# Interface edits in a nanobody designed against a Ruminococcus Asp23/Gls24 protein

The starting design is a 120-residue nanobody (VHH) modelled against an Asp23/Gls24 family envelope stress response protein from an unclassified Ruminococcus. Its CDR3 pairs backbone to backbone with a target strand and rests side chains on a neighbouring helix, while its framework and CDR2 meet a second helical patch. The structures and effects on binding are computed, so they are plausible estimates rather than measurements.

Target sequence: MNKIDNNTESCLYMSDEVITKTVSRAACSVSGVAAIAKAPADPIKLLAGKTNCGKIKIKLNGDVLFVSIAIVLKEGASAVETAERVQSTIKSAVQNTLGMAVARVDVKIVDIEV

Starting design: DVQLVESGGGLVQPGGSLRLSCAASGDLGIMLSMGWYRQAPGKQRELVATILSSGTPAYADSVKGRFTISRDNAKNTVYLQMNSLRPEDTAVYYCNALIRLGPYIEYPYWGQGTLVTVSS

Here is the predicted structure of the unmutated complex.
């Protein structure tokens, strides 16, 4: 357990909070995004009661990030167009601000705000 | 565009049973899951049961052992068999389908809802 804590401490200190804030700010800057979702987008995790996870997930594999984000759309926004803009804006923001490459951004729309 | 049509709601006594159906039609694309949510008066909508495209079901703890979700892939229809109904199961039940709209983009479609009332 103690040797595994080294990996956990690295995640807590180094990247998750800063990357998550950068991703969140980028997503919220996109026209058509009403909010970052408060609940997990994955129905299995939602049923398991994991309420404090699943809004923004970051996986680091080597020097490359995999990002997953759950959003609420504004009423009237095009789902595909808005989601594609979220994908590109997050990739640009993470690369420009943090110098990290993003292989993929998964966008999960969970609701539409009226 | 996707349409979801629920049916099977109604009034039933405690301990009774109902079977909900939801038929999906339109431009279905790649369906990731279908499921049932419910919303009681004054409460937030909650997930009740879901079935993944693999056929794997999952249930909220409050309904495990009483409710069964199943799917007819040929008809793109899901069913929710609700047994041993209780007054706290009273809600509008909404069908949900989670669809892949594009590369790494997921979007939920909802039905109009069907009212289930469990009352003596």
């Amino acid at each position: 357990m103690n040797k595994i804590d080294n990996n956990t401490e690295s995640c807590l200190y180094m990247s998750d909070e800063v990357i998550t804030k950068t991703v969140s700010r980028a997503a919220c800057s996109v026209s058509g995004v009403a909010a970052i979702a408060k609940a997990p987008a994955d129905p299995i995790k939602l049923l398991a009661g994991k309420t404090n996870c699943g809004k923004i997930k970051i996986k680091l594999n080597g020097d490359v990030l995999f990002v997953s984000i759950a959003i609420v759309l504004k009423e009237g926004a095009s789902a595909v167009e808005t989601a594609e803009r979220v994908q590109s804006t997050i990739k640009s923001a993470v690369q420009n601000t943090l110098g990290m490459a993003v292989a993929r951004v998964d966008v999960k729309i969970v609701d539409i705000e009226v | 565009d996707v349409q979801l049509v629920e049916s099977g709601g109604g009034l039933v006594q405690p301990g009774g049973s109902l079977r909900l159906s939801c038929a999906a039609s339109g431009d279905l694309g790649i369906m990731l899951s279908m499921g049932w949510y419910r919303q009681a008066p004054g409460k937030q909508r909650e997930l009740v049961a879901t079935i993944l495209s693999s056929g794997t079901p999952a249930y909220a703890d409050s309904v495990k052992g009483r409710f069964t979700i199943s799917r007819d892939n040929a008809k793109n229809t899901v069913y929710l068999q609700m047994n041993s109904l209780r007054p706290e199961d009273t809600a509008v039940y909404y069908c949900n389908a989670l669809i892949r709209l594009g590369p790494y983009i997921e979007y939920p479609y909802w039905g109009q809802g069907t009212l289930v009332t469990v009352s003596s």

Numbering is sequential along each chain, without an antibody scheme. Binder Tyr104 and Glu106 form the backbone hydrogen bonds to the target strand at Val107 and Ile109. Binder Leu101, Ile105 and Tyr107 meet target Val80, Ala83 and Ala79, respectively, and binder Leu47 and Thr50 lie against target Pro43. All edits are to the binder and are judged against the working design, initially this one.

## Y104E and E106M

Y104E with E106M is predicted to be strongly deleterious. Originally, binder Tyr104 lies across target Arg104 and Asp106, and binder Glu106 against target Lys108. The edited nanobody cannot be placed reliably, so its contacts are unknown. Replacing a ring with an acid beside target Asp106 may contribute.

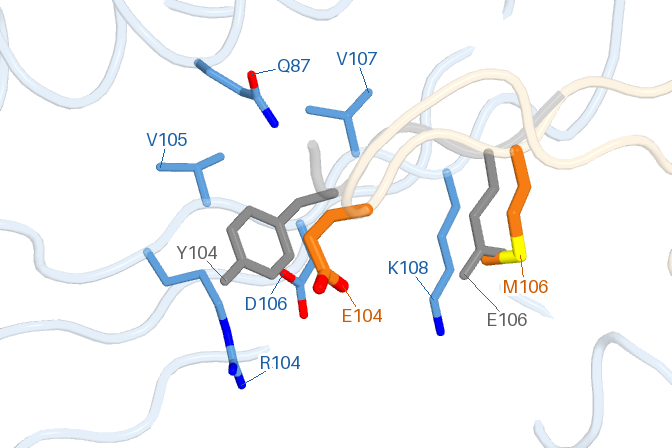
Y104E and E106M near target Arg104, Asp106 and Lys108, with old side chains gray, new ones orange and target residues blue. In every panel, a dashed line is a polar contact in that particular model; the description keeps to bonds found in a majority of the models.

## T50I, A58V, I105V and E106W

The predicted effect of T50I, A58V, I105V and E106W is strongly negative. The original residues touch both target helices and the strand, including Pro43, Ala83 and Lys108. No dependable binding mode emerges after the change, so the loss cannot be traced to one site.

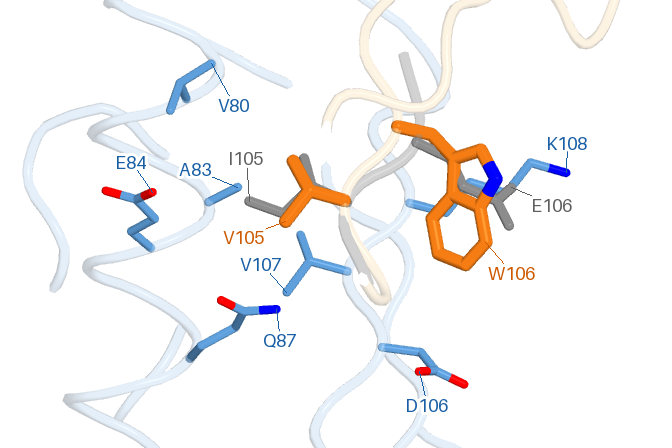
E106W and I105V near target Ala83, Gln87 and Lys108.

## L52Y and I105F

Together, L52Y and I105F are predicted to be highly deleterious. Binder Leu52 has no consistent contact beforehand, whereas binder Ile105 sits against target Ala83. A phenyl ring might crowd that helix, but the new complex is too uncertain to show it.

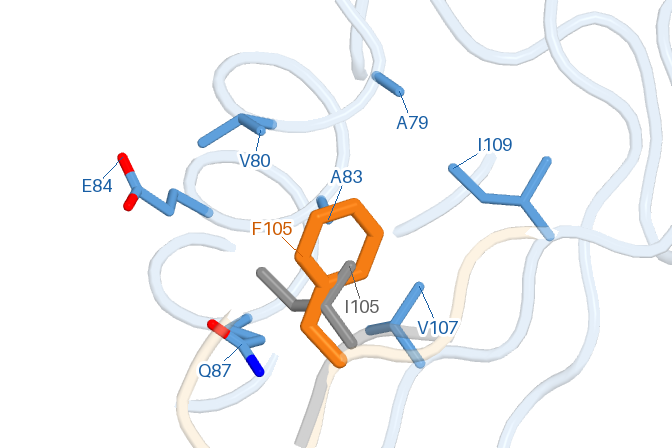
I105F near target Val80, Ala83, Val107 and Ile109.

## E106Q and Y107S

For E106Q with Y107S, the predicted effect is strongly negative. Binder Tyr107 covers target Ala79, Ile109 and Ile112, a nonpolar patch that a small, polar serine would probably leave exposed. This remains an inference, because the edited design finds no reliable position.

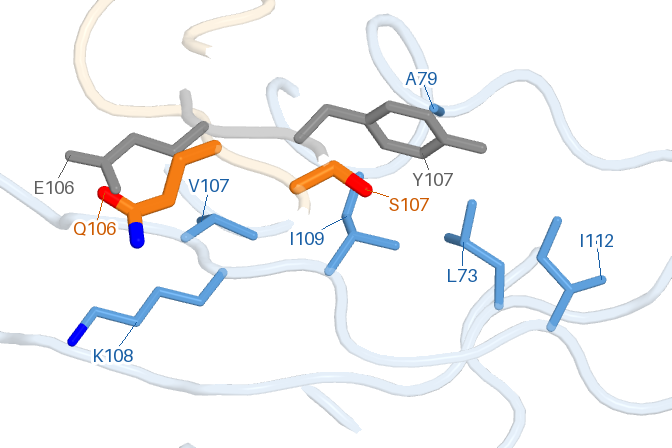
E106Q and Y107S near target Ala79, Lys108, Ile109 and Ile112.

## E106W and Y107F

E106W plus Y107F is predicted to be severely deleterious. The pair puts a bulky indole where glutamate meets target Lys108 and removes the hydroxyl from the ring against target Ile109. The resulting placement is uncertain, and no contacts explain the loss.

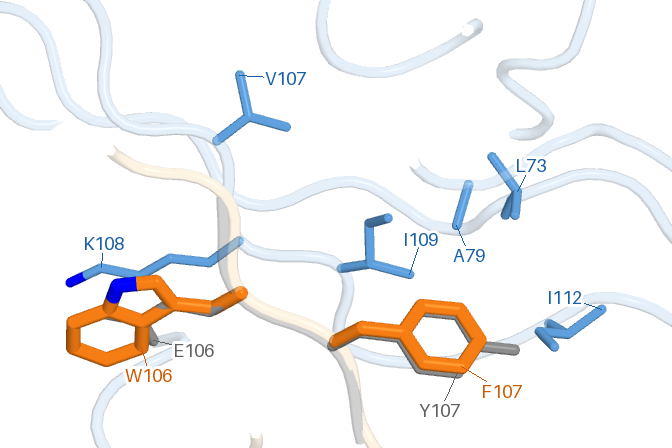
Y107F and E106W near target Ala79, Lys108 and Ile109.

## L98I and P108Y

L98I with P108Y is predicted to be strongly beneficial. Binder Pro108 touches target Ile109 and Val110 but has no amide hydrogen to donate. Tyrosine makes a backbone hydrogen bond with target Ile109 and contacts target Pro40, Lys108 and Val110. Binder Ile98 reaches target Pro43, which leucine does not, and binder Tyr37 gains target Pro40 and a hydrogen bond to the target Ala41 backbone.

Longer strand pairing and better coverage of the prolines plausibly both help, although the edits are not separated. This becomes the working design.

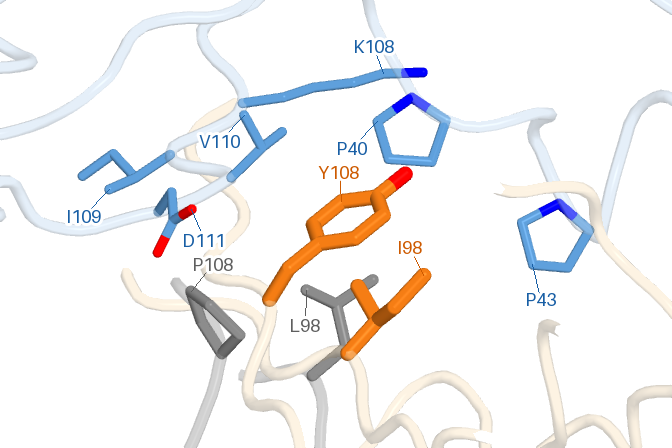
P108Y and L98I near target Pro40, Pro43, Ile109 and Val110.

## G102R and Y107M

The predicted effect of G102R and Y107M is positive. Binder Arg102 leans on target Val80, where glycine has no lasting contact. Binder Met107 keeps target Ile109 and Ile112 but gives up Ala79, and the hydrogen bond from the binder Pro103 backbone to target Gln87 disappears. Added coverage of the helix may outweigh these losses. Both edits are carried forward.

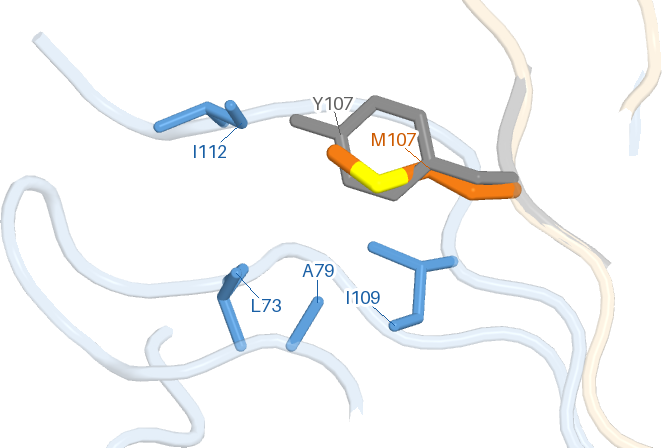
Y107M near target Leu73, Ala79, Ile109 and Ile112.

## M107F and Y108P

Combining M107F with Y108P is predicted to be deleterious. Binder Phe107 reaches target Ala79, and binder Arg45 gains a salt bridge to target Asp111. Proline, however, forfeits the backbone bond with target Ile109 and the contact with target Pro40, while binder Tyr37 and Trp110 also lose interactions with that loop. The losses appear to matter more.

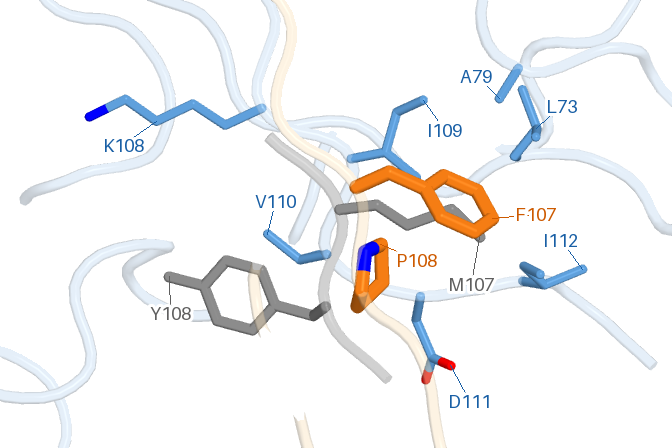
Y108P and M107F near target Ala79, Ile109, Val110 and Ile112.

## A58V, L101F, R102G and E106Y

A58V, L101F, R102G and E106Y have a negative predicted effect. Binder Val58 adds target Pro43, and binder Tyr106 adds target Asp106 and Lys108. Target Val80, previously held by binder Leu101 and Arg102, is only grazed by phenylalanine and released by glycine, which may cancel those gains.

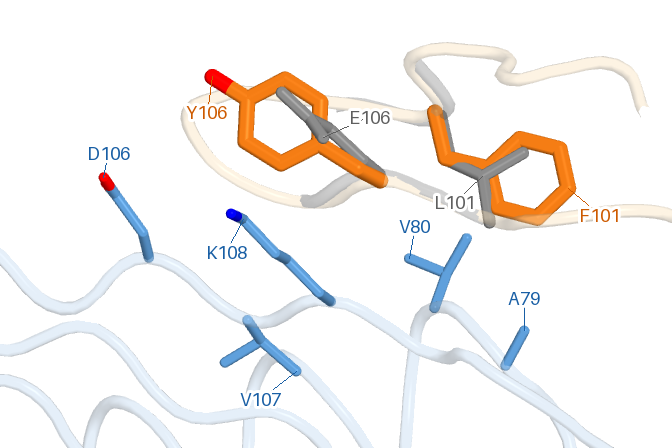
E106Y and L101F near target Val80, Asp106 and Lys108.

## R102K, Y104K, E106W and M107W

The design with R102K, Y104K, E106W and M107W has a strongly negative predicted effect. Strand pairing persists, binder Lys102 adds a salt bridge to target Glu84, and both tryptophans touch more of the target than their predecessors. The contacts do not explain this outcome, though placing lysine beside target Arg104 could be unfavourable.

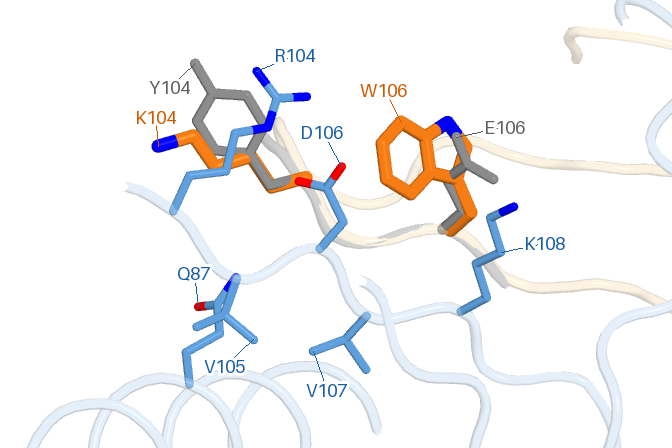
Y104K and E106W near target Arg104, Asp106 and Lys108.

## I105V and E106M

I105V with E106M is predicted to be neutral, and neither is kept. The shorter valine retains target Ala83 but loses Gln87. Methionine preserves the backbone bonds with target Val107 and Ile109 and adds contact with target Lys108, suggesting that the working design does not need the charge of binder Glu106.

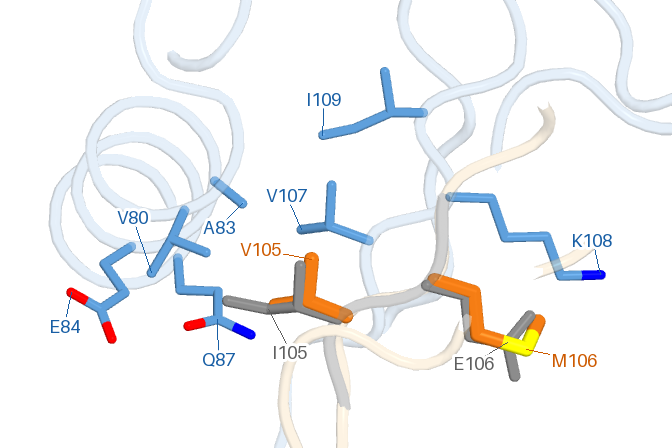
I105V and E106M near target Ala83, Gln87 and Lys108.

## Y59M and I105L

Y59M and I105L have essentially no predicted effect. Binder position 59 loses a glancing contact with target Leu46. Binder Leu105 keeps target Ala83 and trades target Gln87 for Val80, Val107 and Ile109. The broader nonpolar contact brings no evident net gain, and the working design stands.

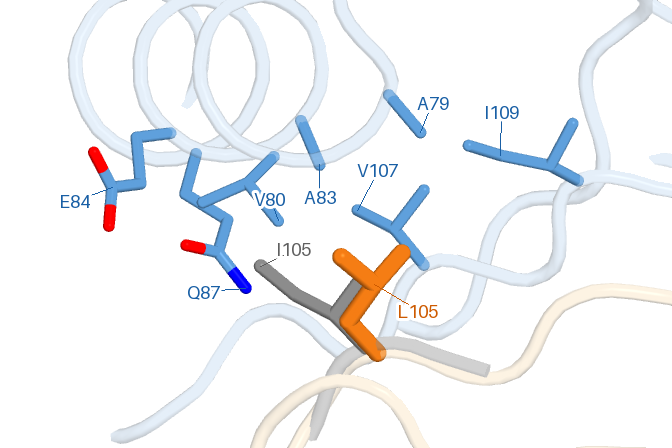
I105L near target Val80, Ala83, Val107 and Ile109.

## I30N, T56P, P57I and Y104H

Together, I30N, T56P, P57I and Y104H are predicted to be beneficial. Binder His104 retains tyrosine's contacts and adds a hydrogen bond to target Asp106, a good match for a polar ring. Binder Asn30 stays off the interface, Pro56 and Ile57 only skim target Leu47, and binder Glu106 now lies near the similarly charged target Asp42. The new bond is a plausible contributor, but no design isolates it. All four edits enter the working design.

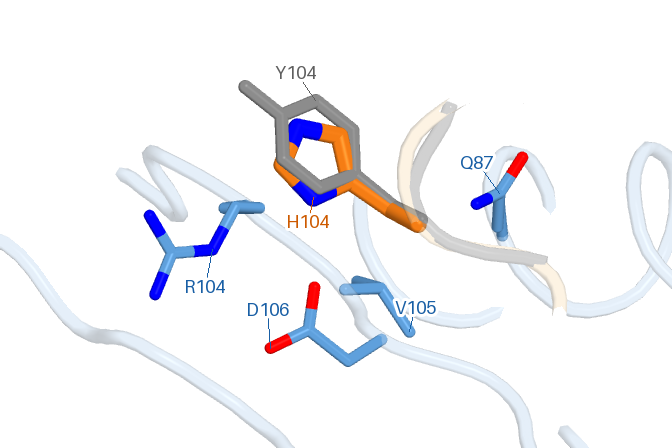
Y104H near target Gln87, Arg104, Val105 and Asp106.

## T50K and I105V

The predicted effect of T50K with I105V is negative. Binder Thr50 rests on target Pro43, whereas lysine merely brushes target Asp42. Binder Ile98 also loses target Pro43, binder Leu52 and Ala58 lose target Leu47, and valine again drops target Gln87. A long, charged side chain may unsettle the nonpolar patch, although T50K is not tested alone.

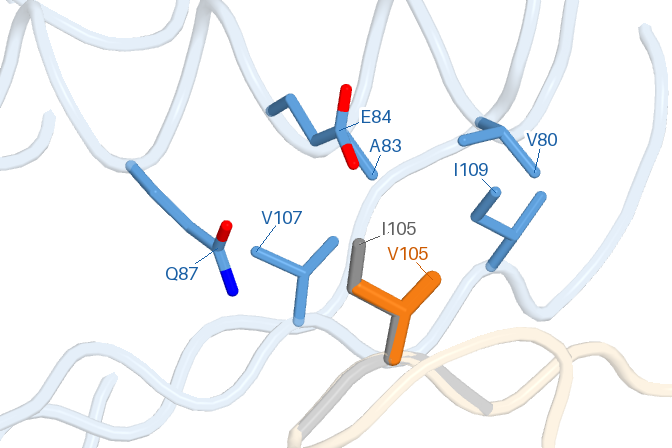
I105V near target Val80, Ala83 and Gln87.

## I98M and Y108N

I98M plus Y108N is predicted to be neutral and is not carried forward. Binder Met98 keeps target Pro43 and adds Ile44. Binder Asn108 loses target Pro40 but retains strand pairing and makes a further hydrogen bond to the target Ile109 backbone. These gains may offset the missing ring.

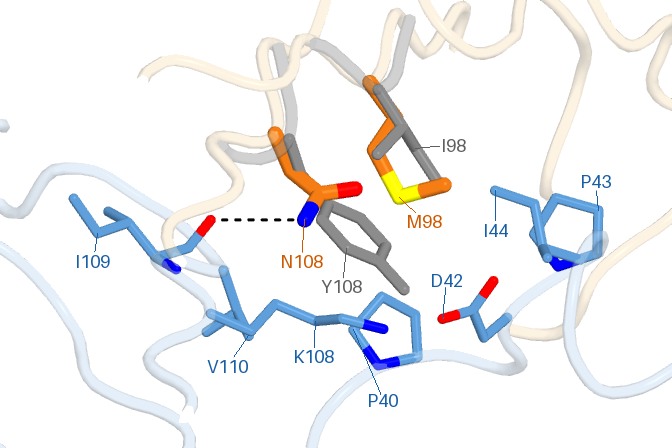
Y108N and I98M near target Pro40, Pro43, Ile44 and Ile109.

## I105V and Y108F

With I105V and Y108F, the predicted effect is neutral, leaving the working design unchanged. Phenylalanine reproduces tyrosine's contacts with target Pro40, Ile109 and Val110, so the hydroxyl seems dispensable. Valine keeps target Ala83 without reaching Gln87.

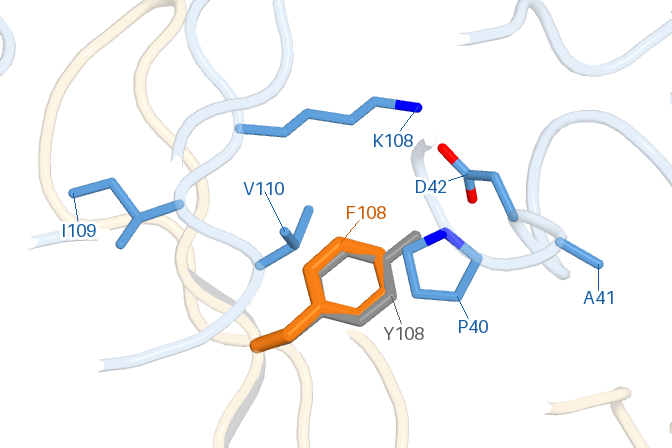
Y108F near target Pro40, Ile109 and Val110.

## L101I and Y108R

L101I and Y108R are predicted to be deleterious as a pair. Binder Ile101 still meets target Val80, and binder Arg108 keeps tyrosine's partners while adding a hydrogen bond to the target Pro40 backbone. Nothing in these contacts accounts for the decline.

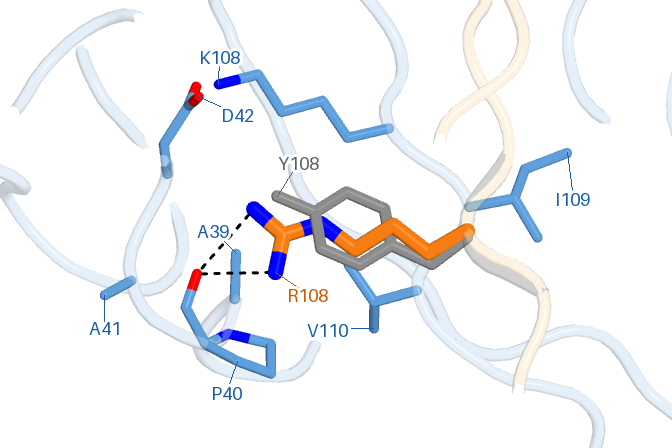
Y108R near target Pro40, Ala41, Ile109 and Val110.

## L52D and Y108I

For L52D with Y108I, the predicted effect is negative. Binder Leu52 by now covers target Pro43, Ile44 and Leu47, whereas aspartate scarcely reaches Ile44, as expected of a charge facing a nonpolar surface. Binder Ile108 keeps tyrosine's partners, but binder Tyr37 loses its bond to target Ala41 and binder Trp110 leaves target Pro40. Either edit could contribute.

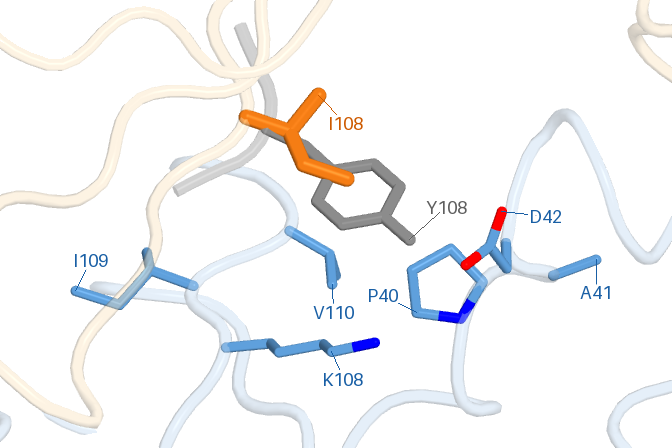
Y108I near target Pro40, Ala41 and Val110.

## L101F and Y108V

L101F with Y108V is predicted to be strongly deleterious. Binder Phe101 again makes only marginal contact with target Val80. Binder Val108 maintains strand pairing and touches target Lys108 and Val110, but no longer reaches Pro40. Loosening both ends of the CDR3 contact may explain the size of the loss.

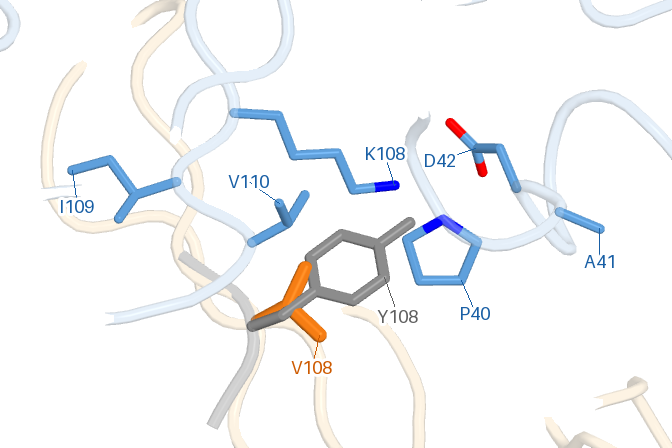
Y108V near target Pro40, Lys108 and Val110.

## The design with I30N, T56P, P57I, L98I, G102R, Y104H, Y107M and P108Y

The best design overall carries these eight edits. Their combined predicted effect relative to the start is strongly positive, and the interface is modelled with confidence.

Final design: DVQLVESGGGLVQPGGSLRLSCAASGDLGNMLSMGWYRQAPGKQRELVATILSSGPIAYADSVKGRFTISRDNAKNTVYLQMNSLRPEDTAVYYCNAIIRLRPHIEMYYWGQGTLVTVSS

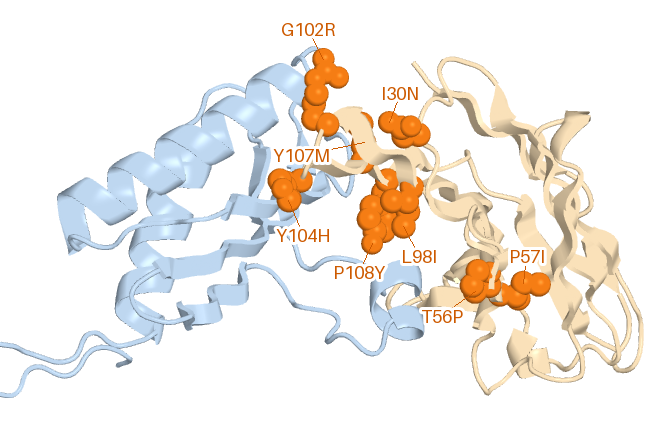
The whole final complex, with the target pale blue, the binder pale orange and side chains that differ from the start as orange spheres.

## What the target wants from a binder

The predictions favour a CDR3 that pairs with target Val107 and Ile109 through the backbone of binder positions 104, 106 and 108. At binder 108 they favour a free backbone amide and a tyrosine or phenylalanine ring spanning target Pro40 and Val110, with asparagine tolerated alongside I98M. At binder 104 they favour a ring, particularly a histidine able to bond with target Asp106. Binder 106 accepts glutamate or, once strand pairing is extended, methionine.

Around this strand, the preferred contacts are largely nonpolar. Binder Leu101 and Arg102 cover target Val80, an aliphatic residue at binder 105 meets target Ala83, and binder Met107 covers target Ile109 and Ile112. Uncharged binder Thr50, Leu52, Ala58 and Ile98 suit the target patch of Pro43, Ile44 and Leu47, while framework Tyr37 and Trp110 hold target Pro40.

The predictions disfavour designs with charge at binder 50 or 52, glutamate or lysine at 104, phenylalanine at 101 or 105, large aromatics at 106, and proline, arginine or β-branched residues at 108. Because every design combines edits, these preferences for individual positions remain inferences.